Fitting a minibinder to a YdbL-like protein

An asparagine on one of the target's helices sits at the center of this binding site, within reach of two binder helices at once. The target is the YdbL-like protein DUF1318 from Desulfotignum, possibly just one domain of it, and the binder has 68 residues.

Target sequence: MRIKQWALYTIIGIAAVLTLADSVPAQGIKERMKERLPVIAQLKTQGIVGENNRGYLDFVGNEKTHEALIAQENQDRKTVYAHIAKQQNTSLSVVEKNRALQLIERAAPGTYVQMPDGTWVQK

Starting binder: QDLKETGKKLKKLLKKQGASAPQEEVYKFVSKLMMDPNLSEEGKKLIKVIADYLSKVFDKALDDFENQ

That asparagine is the target's Asn98. The binder's second helix lies against it and reaches the target's Leu101 and Pro116, while the third runs from target Arg106 to a patch around Ile29, Val80 and His83. Nothing here is measured in a lab: every structure and outcome is a computed prediction. Each candidate mutates the parent, the best binder so far, and replaces it only by beating it.

The first candidate, Q23P with F65I, wins on predicted affinity against the starting binder and becomes the parent. Early in the second helix, Pro23 gives up glutamine's side-chain hydrogen bonds to target Gln88 and Asn98 but keeps the backbone bond to Asn98. Ile65 touches the same target residues as the phenylalanine did: Ile29, Thr79, Val80 and His83. Proline may steady the start of its helix, though either mutation could be responsible.

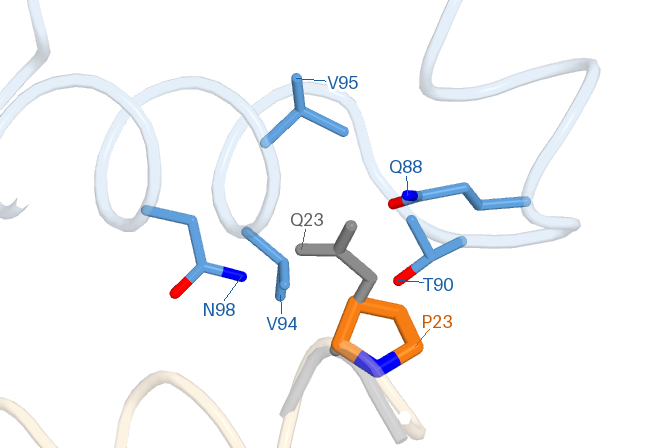
Q23P near target Gln88, Thr90, Val94 and Asn98, with the old side chain gray, the new one orange and the target's residues blue. In every panel, a dashed line is a polar contact in that particular model; the text counts only contacts that most of the models share.

Next come K48D, I50H and I65L, together classed as affinity-enhancing in the prediction, and all are kept. Lys48 only grazed target Glu105, whereas Asp48 forms a salt bridge and a backbone hydrogen bond with target Arg106. His50 hydrogen-bonds to target Asn98 and rests on Leu101, where isoleucine had no steady contact. Leu65 keeps the same neighbors. The new polar pairings are a plausible source of the gain.

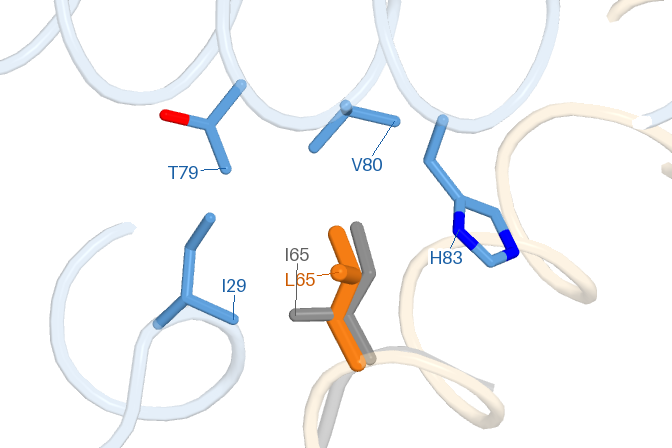
I65L among target Ile29, Thr79, Val80 and His83.

Applying L54Q, S55K and E66Q yields a predicted tighter binder, the new parent. Gln54 takes over leucine's contacts with target Asn98 and Gln102, polar neighbors that may suit an amide better. Lys55 settles against Gln102, which serine only brushed. Glu66 had scarcely reached target Lys30, but Gln66 lies against the target's Gly28 and Lys30 and hydrogen-bonds to the backbone of Ile29 and Lys30.

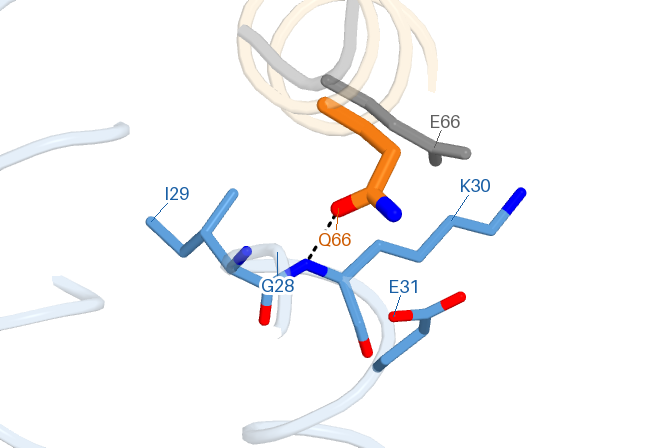
E66Q beside target Gly28, Ile29, Lys30 and Glu31.

Against this parent, the Y27M, K55E and Q66D candidate ties on predicted affinity and is set aside. Met27 holds target Lys97 and Asn98 but lets go of Leu101, and Glu55 drifts from target Gln102. Asp66 preserves glutamine's hydrogen bonds to the target backbone, which may help cushion these losses.

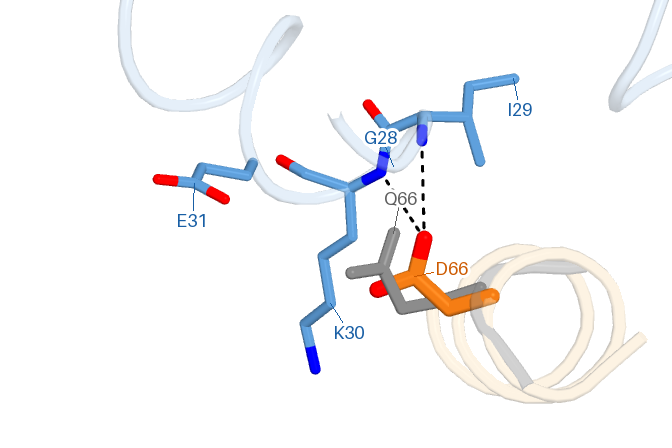
Q66D beside target Gly28, Ile29, Lys30 and Glu31.

The combination of M35Y, L62I and D63N is classed as neutral for computed affinity. Tyr35 covers target Met115, Pro116 and Asp117 as methionine did, adding hydrogen bonds to Asp117. Ile62 trades target Ile29 for Met33 and Val80, and Asn63 turns a salt bridge with target Lys30 into a hydrogen bond. Gains and losses may cancel.

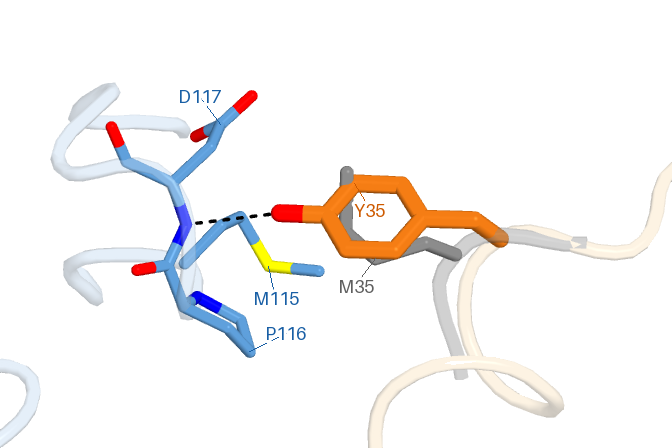
M35Y against target Met115, Pro116 and Asp117.

E24K with A51G gives a binder modelled as equivalent to the parent. Residue 24 leans on target Val94 with either charge. Glycine loses most of the contact that Ala51 made with target Gln102, Glu105 and Arg106, so that methyl group seems dispensable in this pairing.

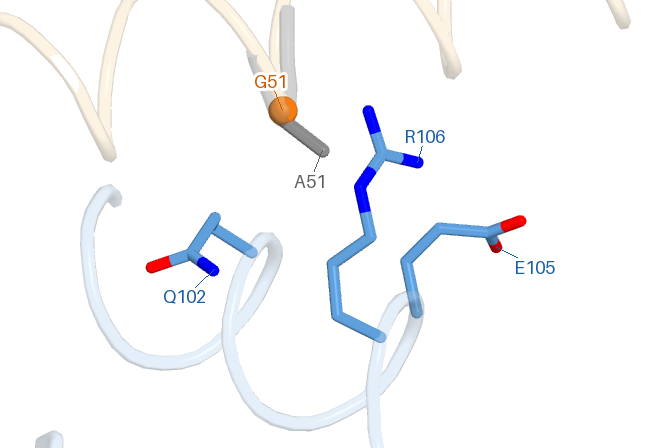
A51G facing target Gln102, Glu105 and Arg106.

The L62M, D64N and Q68N candidate draws level with the parent on predicted affinity. Met62 stays on target Lys30 and swaps Ile29 for Met33. Asn64 loses aspartate's hydrogen bond to target His83, and the binder's last residue slips from faint contact with that histidine to nothing steady. The bond to His83 appears not to be essential.

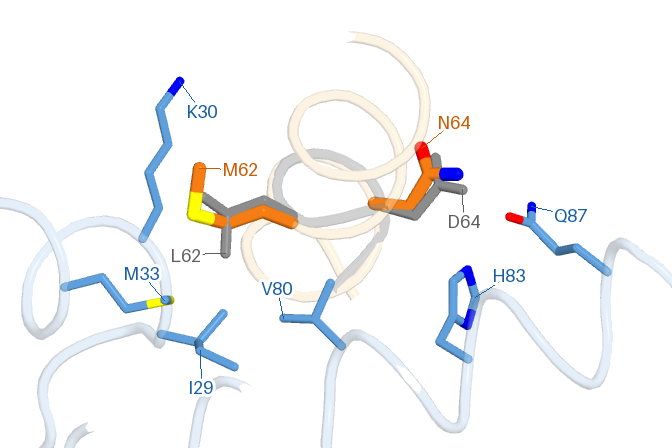
L62M and D64N near target Ile29, Lys30, Met33, Val80, His83 and Gln87.

P23L, D64E and Q66D together are predicted to reduce affinity, so the parent stays. Leu23 moves off target Thr90 onto Val94 and Asn98. Glu64 still hydrogen-bonds to target His83 but no longer nestles against it, and this time Asp66 misses the target backbone. Since Q66D appeared in an earlier tie, losing the rigid proline is a reasonable suspect, though an unproven one.

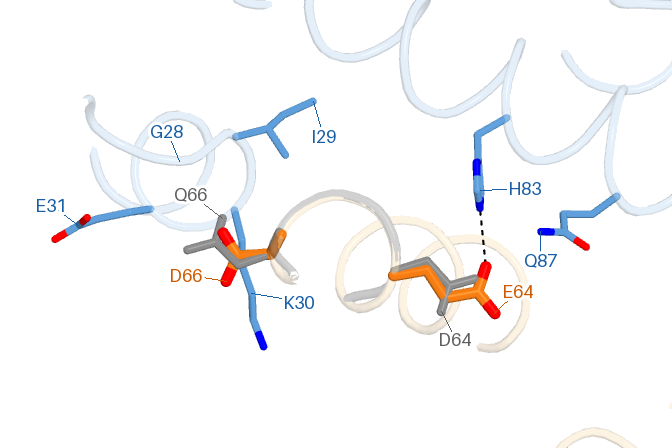
Q66D and D64E near target Gly28, Ile29, Lys30, Glu31, His83 and Gln87.

Introducing Y27T, L62I and D64T yields a binder expected to be looser. Thr27 hydrogen-bonds to target Asn98 but, unlike tyrosine, does not reach Leu101, and binder Pro23 loses its backbone bond to Asn98. Ile62 shifts as before, while Thr64 hardly meets target His83. Methionine at 27 also left Leu101, yet tied, so the trouble may be threonine's short, branched side chain, which is less comfortable in a helix.

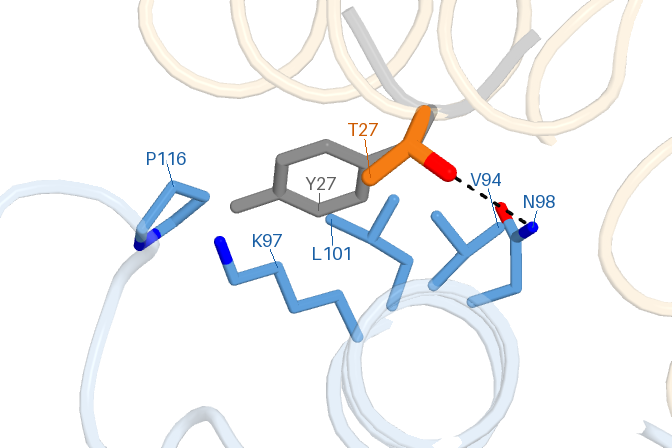
Y27T near target Val94, Lys97, Asn98, Leu101 and Pro116.

The L62V and L65R candidate matches the parent on computed affinity. Val62 exchanges target Ile29 for Val80. Arg65 keeps target Thr79 and His83 but abandons the greasy Ile29 and Val80. The contacts don't explain why this costs so little.

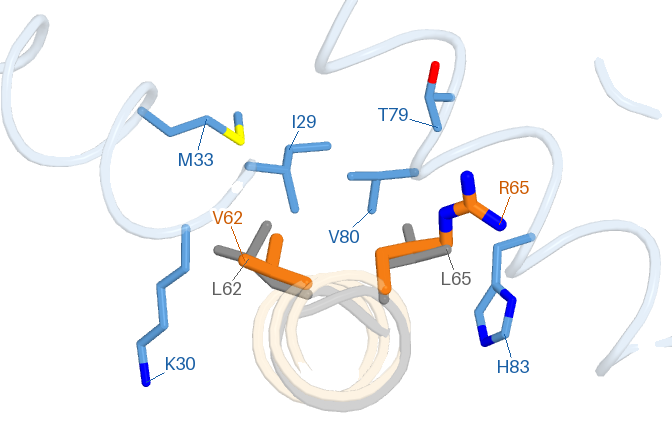
L65R and L62V near target Ile29, Lys30, Met33, Thr79, Val80 and His83.

S31M with M35A is predicted to be affinity-neutral. Met31 keeps target Pro116 and loses Leu101, while Ala35 gives up all of methionine's hold on target Met115, Pro116 and Asp117. With both tyrosine and alanine appearing in ties, position 35 probably contributes little.

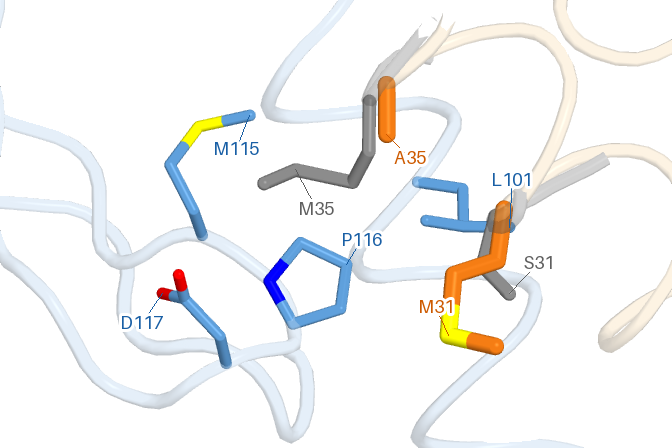
S31M and M35A near target Leu101, Met115, Pro116 and Asp117.

E24N, M34F and D52N produce a binder predicted to be on a par with the parent. Phe34 retains methionine's contacts with target Leu101, Ile104 and Glu105 and extends to Met115 and Pro116. Asn52 hydrogen-bonds to target Arg106, which aspartate only skimmed, and Asn24 stays on target Val94. The broader contact brings no evident benefit.

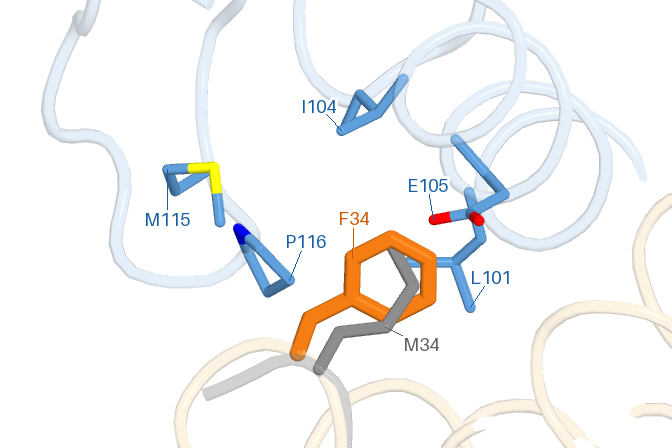
M34F among target Leu101, Ile104, Glu105, Met115 and Pro116.

The Y27M, M34I and D64E candidate ties on modelled affinity. Met27 again leaves target Leu101. Ile34 trades target Glu105 for Met115 and Pro116, and Glu64 hydrogen-bonds to target His83 and Gln87. Position 34 seems to accept hydrophobic side chains of several shapes.

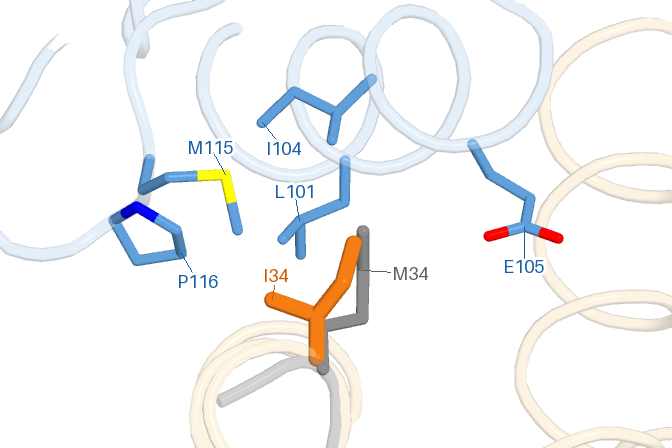
M34I among target Leu101, Ile104, Glu105, Met115 and Pro116.

The set of E24D, A51L and Q66I is classed as strongly affinity-reducing in the prediction and is dropped. Asp24 remains on target Val94, but Ile66 loses all of glutamine's steady contacts. Leu51 adds target Leu101 to alanine's neighbors, while binder Pro23, Met35 and Ile47 each lose a contact. Since glycine was tolerated at 51, a likely reading is that leucine is too bulky and pushes the helices apart, although Ile66 may share the blame.

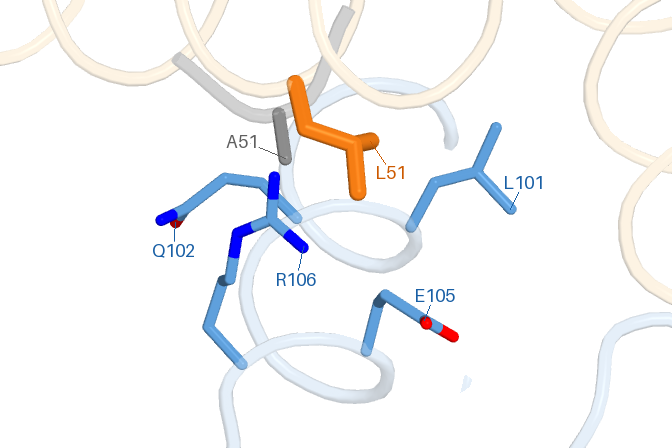
A51L facing target Leu101, Gln102, Glu105 and Arg106.

Applying M34I, K55S and A61M yields predicted binding much like the parent's. Ile34 now touches only target Leu101, and Ser55 stays on target Gln102. Met61 adds target Val80 and Gln87 to alanine's His83 and Ile84, but binder Asp64 loses His83. There seems to be room for bulk here, without a net reward.

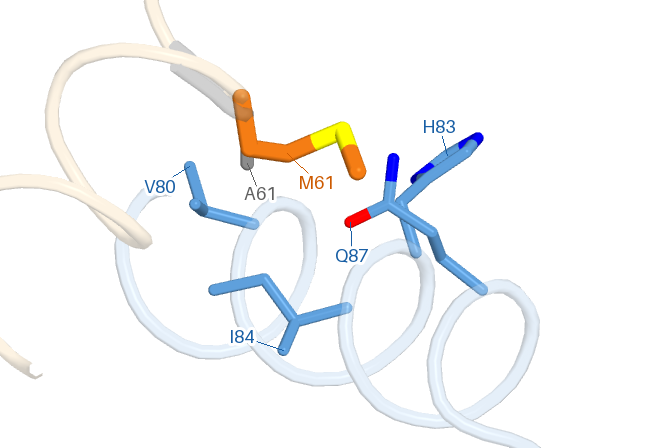
A61M against target Val80, His83, Ile84 and Gln87.

The S31T and D48V candidate comes out even on predicted affinity. Thr31 keeps target Pro116 but not Leu101, and Val48 forfeits both the salt bridge and the backbone bond to target Arg106. That suggests Asp48 matters less than its arrival in a winning candidate implied.

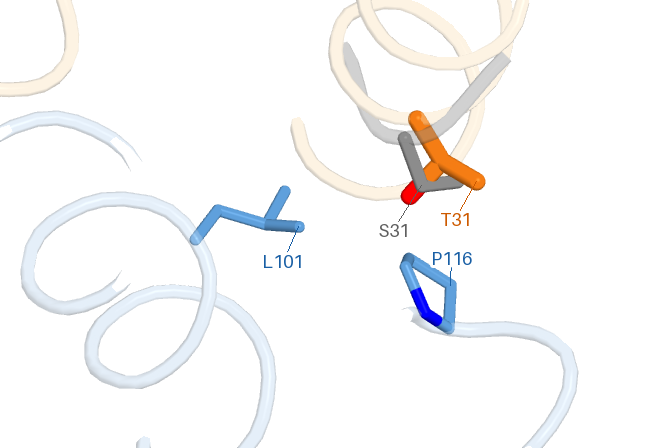
S31T near target Leu101 and Pro116.

S31A, D52E and Q66G are together computed to be affinity-neutral. Ala31 keeps serine's contacts with target Leu101 and Pro116, and Glu52 stays at the fringe of target Arg106. Gly66 has no steady contact, just like Ile66, which strengthens the suspicion that Leu51 caused the earlier large drop.

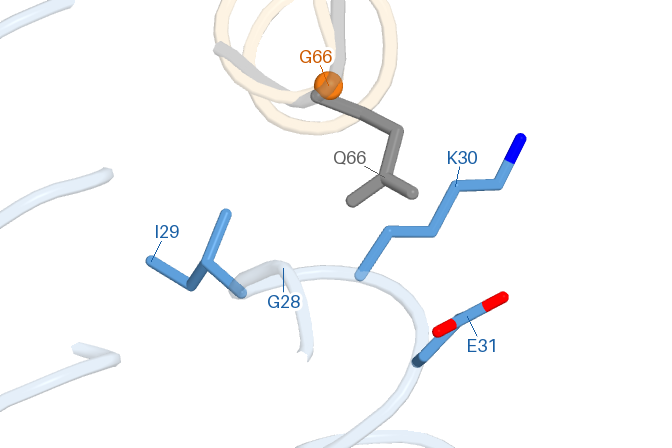
Q66G beside target Gly28, Ile29, Lys30 and Glu31.

The best design overall is the third candidate, carrying Q23P, K48D, I50H, L54Q, S55K, F65L and E66Q relative to the start. It is predicted to bind far better than the starting binder, with a confidently modelled interface.

Final binder: QDLKETGKKLKKLLKKQGASAPPEEVYKFVSKLMMDPNLSEEGKKLIDVHADYQKKVFDKALDDLQNQ

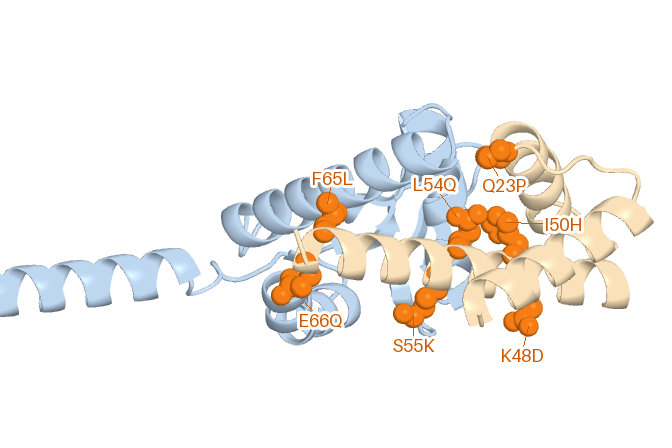
The whole final complex, with the target pale blue, the binder pale orange and side chains that differ from the start as orange spheres.

For this target, the predictions favor surrounding Asn98 with a proline at binder position 23, a long side chain such as tyrosine or methionine at 27, and polar His50 and Gln54. They favor hydrophobic cover for target Leu101 from binder Val30 and position 34, and a small residue at 51. Binder Phe58 sits among target Met33, Val80, Tyr81 and Arg99 and looks like an anchor, though it was never varied. Leu65 fits the patch around target Val80, and Asp48 and Gln66 make polar contacts at either end, but all three appear replaceable, as do positions 24, 31, 35 and 62.

With the caveat that mutations always came in groups, the predictions argue against leucine in place of Pro23, against threonine at 27 and, above all, against bulk at 51, where the binder lies close to target Gln102, Glu105 and Arg106.